User: What surface does this minibinder cover on its target, a Corynebacterium protein with a putative MazG NTP pyrophosphohydrolase catalytic core?

Target: MSIRESMQASVDEFIANLESYATGSYLRDNEKEFWEQPFDPEVLPELRGIVQDFLDSLDRLGGDPSMEAVNGVVNGFIERTEDFDEKNAGAVIEPEEENDLNLFIHRALEAGGISEEIISSCPQFE

Starting binder: SRRRRIEELIEHFIEAMRILAARLAEEPGDPRTVRLIKKFMKRNYRRFLRKLEEILTGNDDDDDDQ

Structure prediction before any mutation:
């Protein structure tokens, strides 16, 4: 099973949480008095694409990728995600999302059979 | 006035926190909802701190309440 297939449910959950957050769907009417939309949820398809492209890039590395190749894919993912967030005023990727994405990266690399030595060498959000 | 703006900011923040804390004190609901409420509370706190700093330093560009 590909990394993309293994991780797709996690992608869906990550994006759904952000969509719920951006729309305020978790709030009751009296709680919405203090609500201000943090970002336009219509930007989320682009973020989904960035996350899915990361998984697809990991799959393209094949069955025994070098530390350098894995680090390059992870770094590229972080850079694309940070560039995306910057053009949205830093409002989409908050500390909670950074923690989620760091765990997501770790799980994706594990699903690809990447050694803990290589995983430990990879950059992280923050 | 600066004092009036600070007092209004504090009162707004306290009311928001009271309402959201009451929500968290209910019987455990959907864990996803609890996570989102906590995130919203933390965001409110960060925004409160930012707005307070802007008032104290004279950099509050949101002073155009007309």
């Amino acid at each position: 099973m590909s990394i993309r297939e293994s991780m797709q449910a996690s992608v869906d959950e990550f994006i759904a949480n952000l969509e719920s957050y951006a729309t305020g769907s978790y709030l009751r009417d009296n709680e919405k008095e203090f609500w201000e939309q943090p970002f336009d949820p219509e930007v989320l398809p682009e973020l989904r694409g960035i996350v899915q492209d990361f998984l697809d890039s990991l799959d393209r590395l094949g069955g025994d990728p070098s530390m350098e190749a894995v680090n390059g894919v992870v770094n590229g993912f972080i850079e694309r995600t940070e560039d995306f967030d910057e053009k949205n005023a830093g409002a989409v990727i908050e500390p909670e999302e950074e923690n989620d994405l760091n765990l997501f990266i770790h799980r994706a690399l594990e699903a690809g059979g990447i050694s803990e030595e290589i995983i430990s060498s990879c950059p992280q959000f923050e | 006035s600066r004092r009036r703006r600070i007092e209004e900011l504090i009162e707004h923040f306290i009311e928001a926190m009271r309402i959201l804390a009451a929500r968290l004190a209910e019987e455990p609901g959907d864990p996803r909802t609890v996570r989102l409420i906590k995130k919203f509370m933390k965001r409110n706190y960060r925004r409160f701190l930012r707005k307070l700093e802007e008032i104290l330093t004279g950099n509050d560009d949101d002073d155009d309440d007309q």

Expert: Its two helices cover the target's aromatic Tyr21, Tyr26, Phe34 and Trp35, along with acidic residues including Glu31, Glu94, Glu96, Glu97 and Asp100. All structures and binding effects here are computed, not measured.

User: The first trial makes R23D, R35N and R43Y. Binder Arg23 pairs with target Glu31, Arg35 with Asp100, and Arg43 rests against Tyr21 and Pro38. What happens?

Expert: It scores below the start, which remains the parent sequence. Asp23 pairs with target Arg28 but sits near Glu31, Asn35 loses steady contact, and Tyr43 meets Glu36 and Pro38. Removing positive charge probably suits this acidic surface poorly.

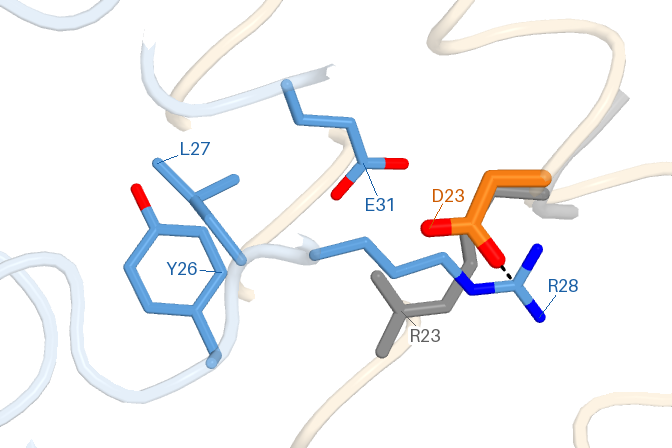
R23D, with the old side chain gray, the new one orange, and target Tyr26, Arg28 and Glu31 blue. The close-ups each come from a single predicted structure, whose polar contacts are dashed; the text counts only contacts that most of the models share.

User: What about L20M, L36I and R47N? Leu20 contacts target Glu31, Leu36 lies against Tyr21 and Tyr26, and Arg47 pairs with Glu36.

Expert: The modelled interface holds level, so the parent sequence stays. Met20 and Ile36 keep those partners and Asn47 hydrogen-bonds to Glu36, apparently adequate substitutes.

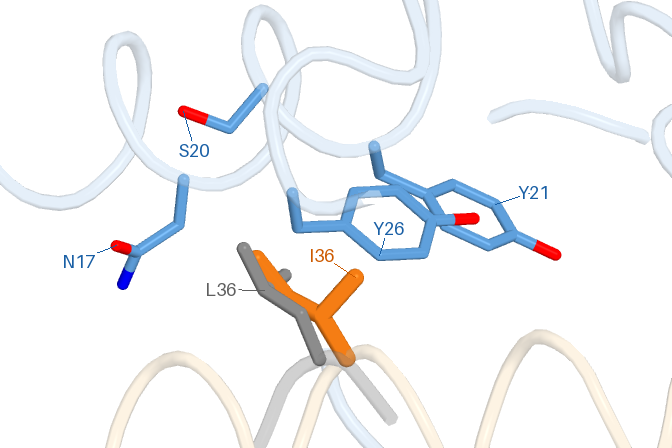
L36I beside target Tyr21 and Tyr26.

User: And E15I, I19F and K39Y? Glu15 and Ile19 touch target Phe34, while Lys39 lies along Tyr21 and pairs with Glu97.

Expert: This scores far below the parent sequence. No reliable placement emerges, so crowding by the new rings is only a guess.

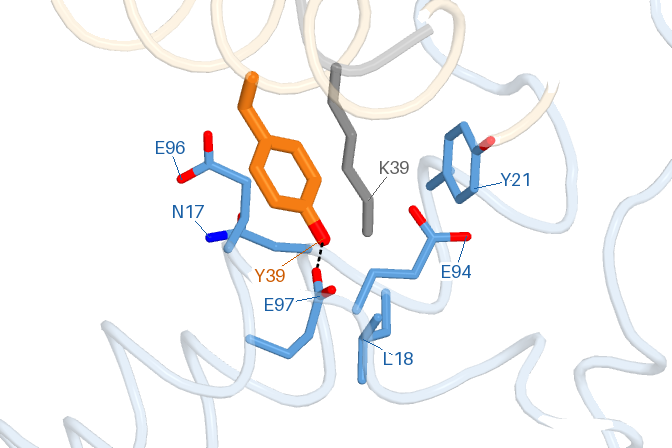
K39Y near target Tyr21 and Glu97.

User: Next come H12R, I19L, K42R and R43H. His12 and Ile19 contact target Phe34, Lys42 grazes Glu96, and Arg43 meets Tyr21 and Pro38.

Expert: The modelled interface improves, making this the parent sequence. Arg12 forms a salt bridge with target Glu33, and Arg42 with Glu94 and Glu96. Leu19 adds contact with Asn30, and His43 hydrogen-bonds to Glu36. Better charge pairing plausibly helps, though no mutation is isolated.

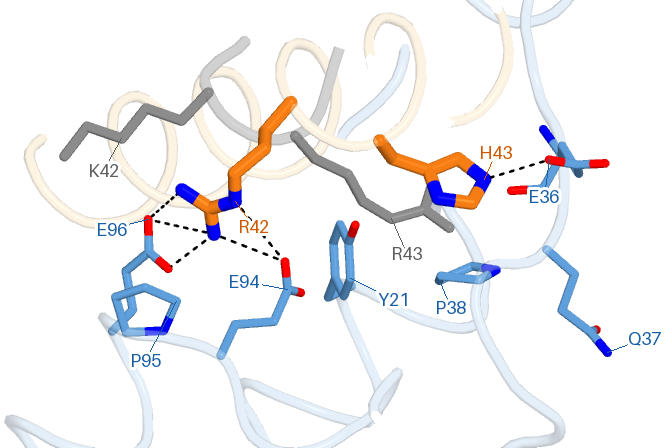
R43H and K42R with target Glu36, Glu94 and Glu96.

User: How do R23N, R35I and I37V fare? Arg23 pairs with target Glu31 and bonds to Tyr26's backbone, Arg35 bridges Glu97 and Asp100, and Ile37 touches Tyr26.

Expert: They score below the parent sequence. Asn23 hydrogen-bonds to Glu31, Ile35 rests on Glu96, and Val37 skims Tyr26. The lost salt bridges are the likely cost.

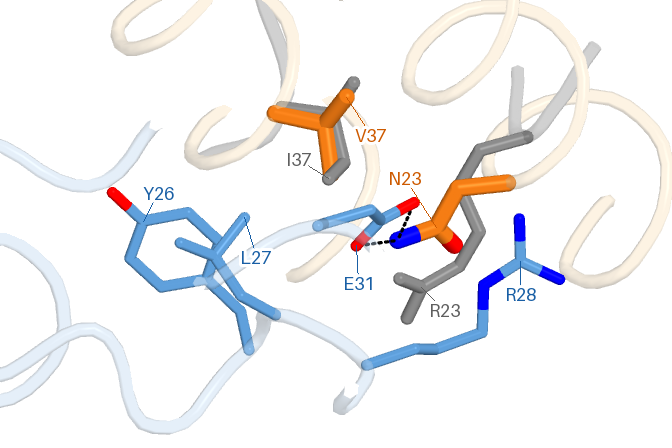
R23N and I37V near target Tyr26 and Glu31.

User: Consider R32K, T33I and N44L. Arg32 hydrogen-bonds to target Asn17 and Ser20, Thr33 has no stable partner, and Asn44 brushes Phe34.

Expert: This scores above the parent sequence and replaces it. Lys32 pairs with target Glu13, while Ile33 and Leu44 only graze Tyr26 and Phe34. The salt bridge may contribute, as may residues better suited to a helix.

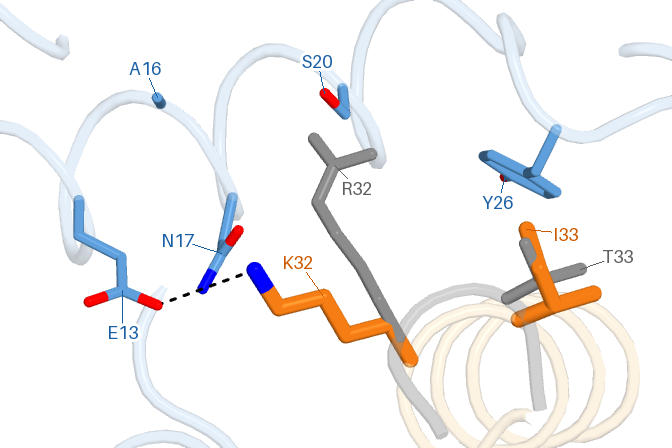
R32K and T33I with target Glu13, Asn17 and Tyr26.

User: What follows from L20W, K32Y and K39V? Leu20 touches target Glu31, Lys32 pairs with Glu13, and Lys39 now bridges Glu94 and Glu97.

Expert: The modelled interface deteriorates sharply, and the binder's position becomes uncertain. Added bulk and two lost charges are possible causes.

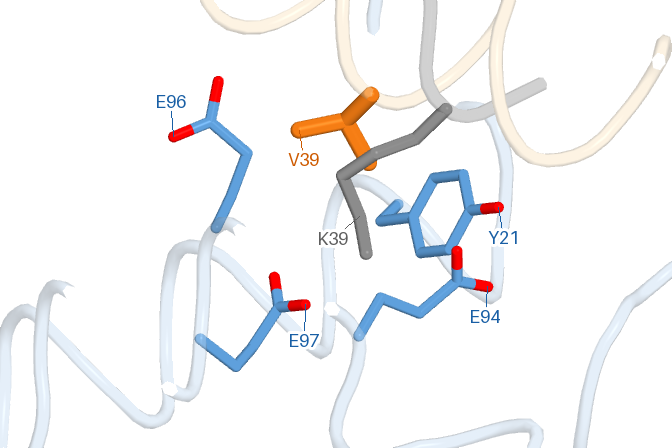
K39V near target Tyr21, Glu94 and Glu97.

User: Take E15I, A16F, L36T and I37M. Glu15 and Ala16 contact target Phe34, Leu36 touches Tyr21 and Tyr26, and Ile37 meets Tyr26.

Expert: The trial scores far below the parent sequence. Phe16 reaches target Glu31 and Trp35, but Thr36 loses Tyr21 and Met37 disengages. The large ring may disturb neighbouring packing.

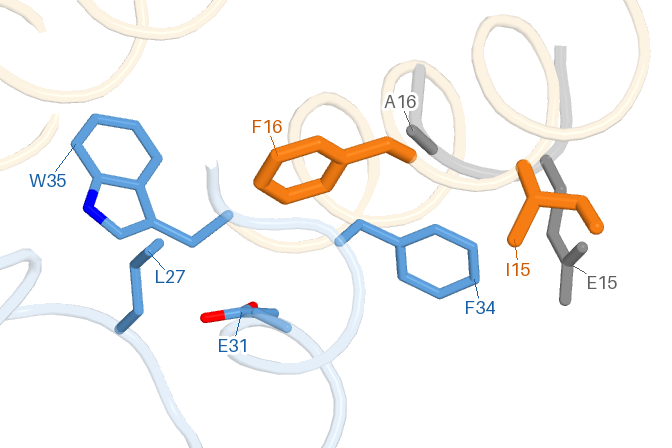
A16F and E15I beside target Phe34 and Trp35.

User: And R12N, I33W and K39M? Arg12 pairs with target Glu33, Ile33 skims Tyr26, and Lys39 engages Tyr21, Glu94 and Glu97.

Expert: The modelled interface deteriorates greatly. Asn12 loses its salt bridge and Trp33 finds no steady partner. Met39 retains Tyr21 but neither glutamate, suggesting that lysine's charge matters alongside its length.

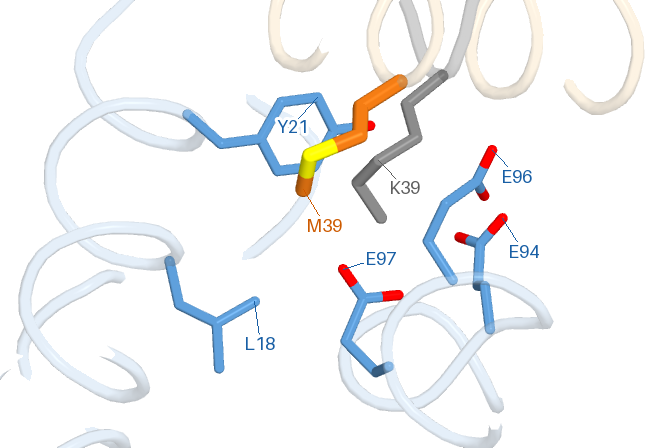
K39M with target Tyr21, Glu94 and Glu97.

User: What of E26L, R42Q and L44P? Binder Glu26 pairs with target Arg28, Arg42 with Glu94 and Glu96, and Leu44 brushes Phe34.

Expert: They score far below the parent sequence, without a dependable binding geometry. Proline may disrupt the second helix, and neither Leu26 nor Gln42 can form salt bridges.

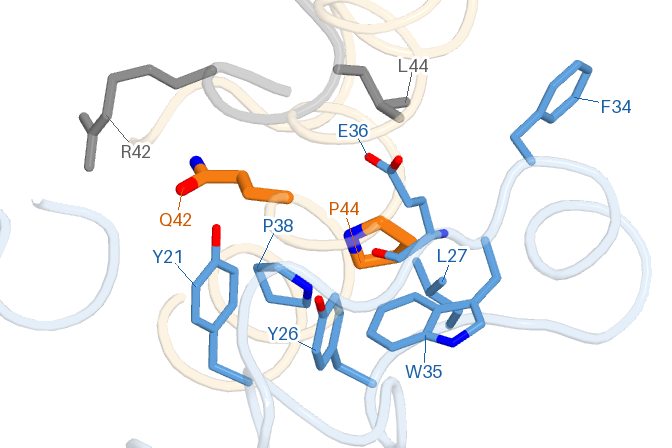
R42Q and L44P overlaid on the earlier pose, near target Tyr21, Phe34 and Glu36.

User: Try R12Q, I33L and I37L. Arg12 contacts target Glu33 and Phe34, while both isoleucines border Tyr26.

Expert: The result is about even, and the parent sequence stays. Gln12 grazes Phe34 and both leucines skim Tyr26, so the Glu33 salt bridge seems dispensable.

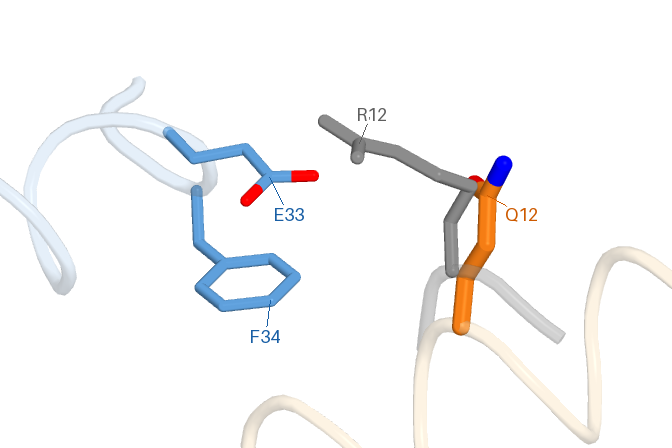
R12Q beside target Glu33 and Phe34.

User: How about E15K, R42K and H43Y? Glu15 sits near target Glu33, Arg42 bridges Glu94 and Glu96, and His43 hydrogen-bonds to Glu36.

Expert: The modelled interface is essentially unchanged in quality, so none is kept. Lys15 pairs with Glu33 and Tyr43 bonds to target Gln37's backbone, but Lys42 loses Glu94. Gains and losses may cancel.

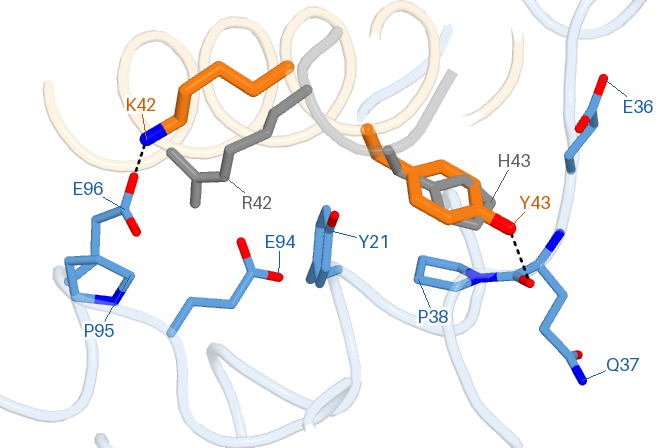
H43Y and R42K with target Gln37, Glu94 and Glu96.

User: Now A16Y, R35F, F40V and R42N. Ala16 touches target Phe34, both arginines pair with acids, and Phe40 nestles against Tyr26, Leu27 and Trp35.

Expert: This scores far below the parent sequence. Tyr16 keeps Phe34, Val40 loses Leu27, and Phe35 and Asn42 make no salt bridges. Both packing and charge pairing probably suffer.

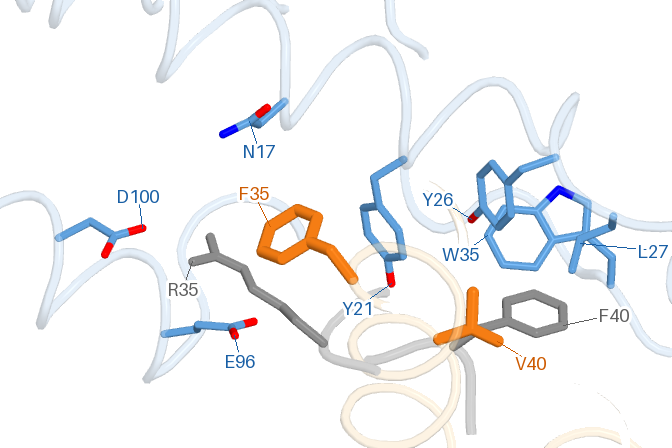
F40V and R35F near target Tyr26, Trp35 and Asp100.

User: And A16M, K32Y, R35Y and K39H? Ala16 meets target Phe34, Lys32 pairs with Glu13, and Arg35 and Lys39 share Glu97.

Expert: The modelled interface deteriorates steeply. Tyr32 hydrogen-bonds to target Asn17 and Ser20, and His39 to Glu97, while Tyr35 hardly makes contact. These bonds apparently cannot replace the salt bridges.

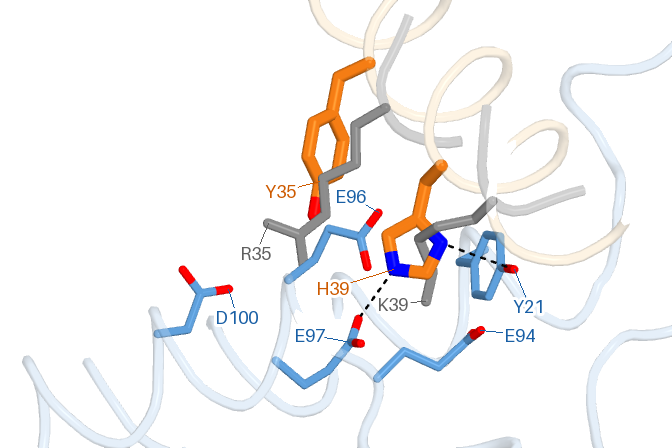
K39H and R35Y with target Tyr21, Glu97 and Asp100.

User: What happens with A25E, K32P and R47L? Ala25 has no stable partner, Lys32 pairs with target Glu13, and Arg47 with Glu36.

Expert: The variant scores far below the parent sequence. Glu25 stays unengaged, Pro32 grazes Glu13, and Leu47 lies against target Phe34, Trp35 and Glu36. Binder Glu15 and Ala16 lose Phe34, suggesting an unfavorable shift, perhaps involving proline.

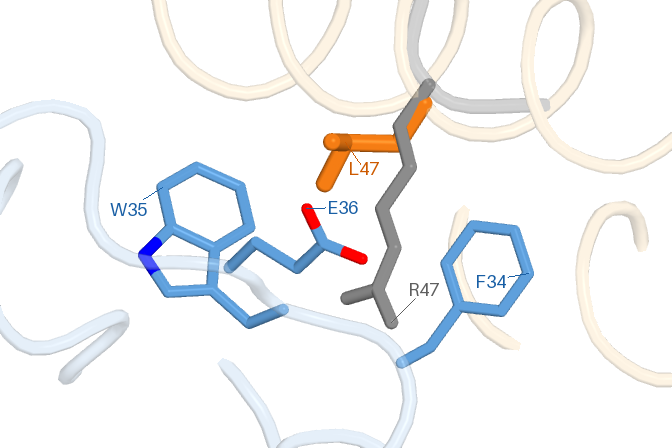
R47L near target Phe34, Trp35 and Glu36, with the old binder overlaid on the new pose.

User: Next are R35P, I37V and L44F. Arg35 bridges target Glu97 and Asp100, Ile37 touches Tyr26, and Leu44 skims Phe34.

Expert: Here the modelled interface deteriorates heavily. Val37 keeps Tyr26 and Phe44 settles against Phe34, but Pro35 loses contact. Proline may also distort the helix, since binder Lys39 and Phe40 lose interactions too.

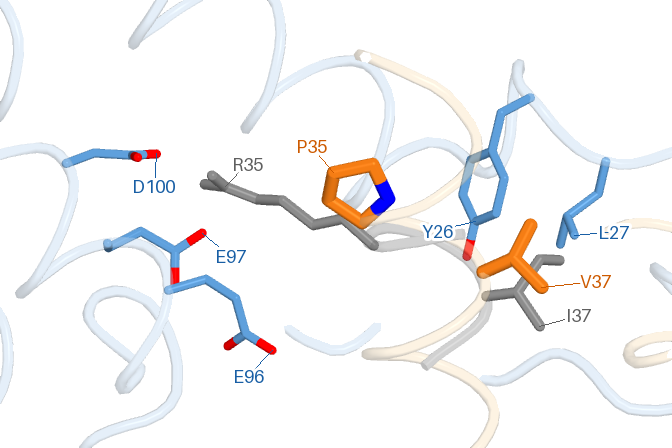
R35P and I37V near target Tyr26, Glu97 and Asp100.

User: What about E15A, P28A and I37V? Glu15 touches target Phe34 near Glu33, loop residue Pro28 has no steady partner, and Ile37 contacts Tyr26.

Expert: This scores above the parent sequence and is carried forward. Ala15 keeps Phe34, Ala28 remains unengaged, and Val37 brushes Tyr26. Binder Lys51 gains a salt bridge with target Glu36. Reduced repulsion may help, but the E15K trial also removes it and gains that bridge without improving, so the contacts leave this partly unexplained.

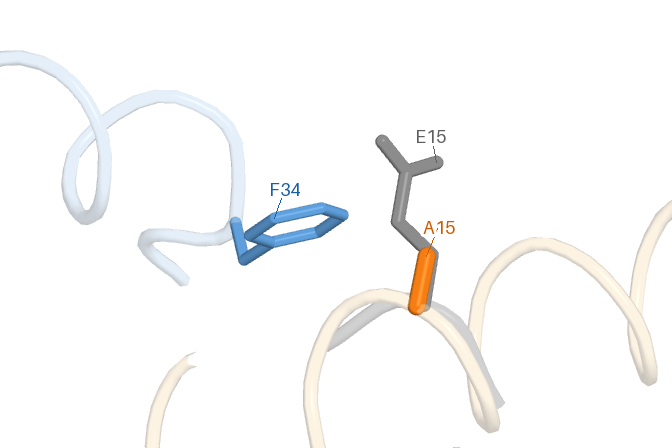
E15A beside target Phe34.

User: And E26R, F40H and L44A? Binder Glu26 pairs with target Arg28, Phe40 contacts Tyr26, Leu27 and Trp35, and Leu44 now touches Glu36.

Expert: They score below the parent sequence. Arg26 pairs with target Glu31 but approaches the positive Arg28, His40 keeps the same neighbours with a more polar ring, and Ala44 only grazes Phe34. Repulsion and poorer hydrophobic packing could both contribute.

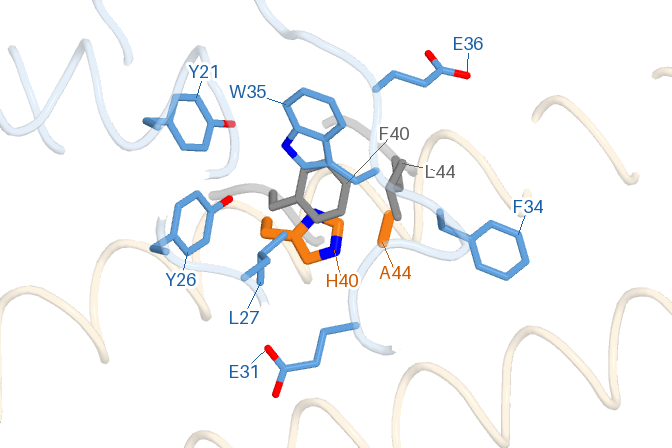
F40H and L44A with target Tyr26, Leu27 and Trp35.

User: Which design is best overall?

Expert: The one combining H12R, E15A, I19L, P28A, R32K, T33I, I37V, K42R, R43H and N44L, whose confidently predicted interface scores far above the start.

Final binder: SRRRRIEELIERFIAAMRLLAARLAEEAGDPKIVRLVKKFMRHLYRRFLRKLEEILTGNDDDDDDQ

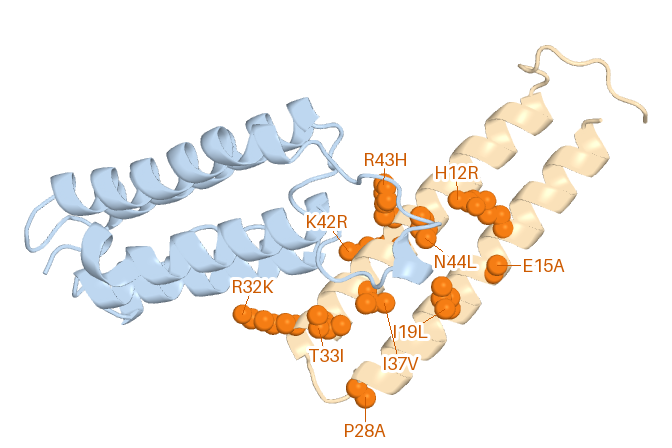
The final complex, with the target pale blue, the binder pale orange, and side chains differing from the start as orange spheres.

User: What does this target want from a binder?

Expert: The predictions favor long, positive side chains at binder positions 35, 39 and 42, facing target Glu94, Glu96, Glu97 and Asp100. They also favor binder Lys32 near target Glu13, Arg23 near Glu31, and Glu26 opposite Arg28. Hydrophobic Leu36 and Phe40 cover the target's Tyr21, Tyr26 and Trp35, while small residues at binder positions 15 and 16 accommodate Phe34.

They disfavor removing the charges at binder positions 23, 35 and 39, enlarging Ala16, making Phe40 smaller or more polar, and putting proline in the second helix. Because every trial combines mutations, each preference remains an inference.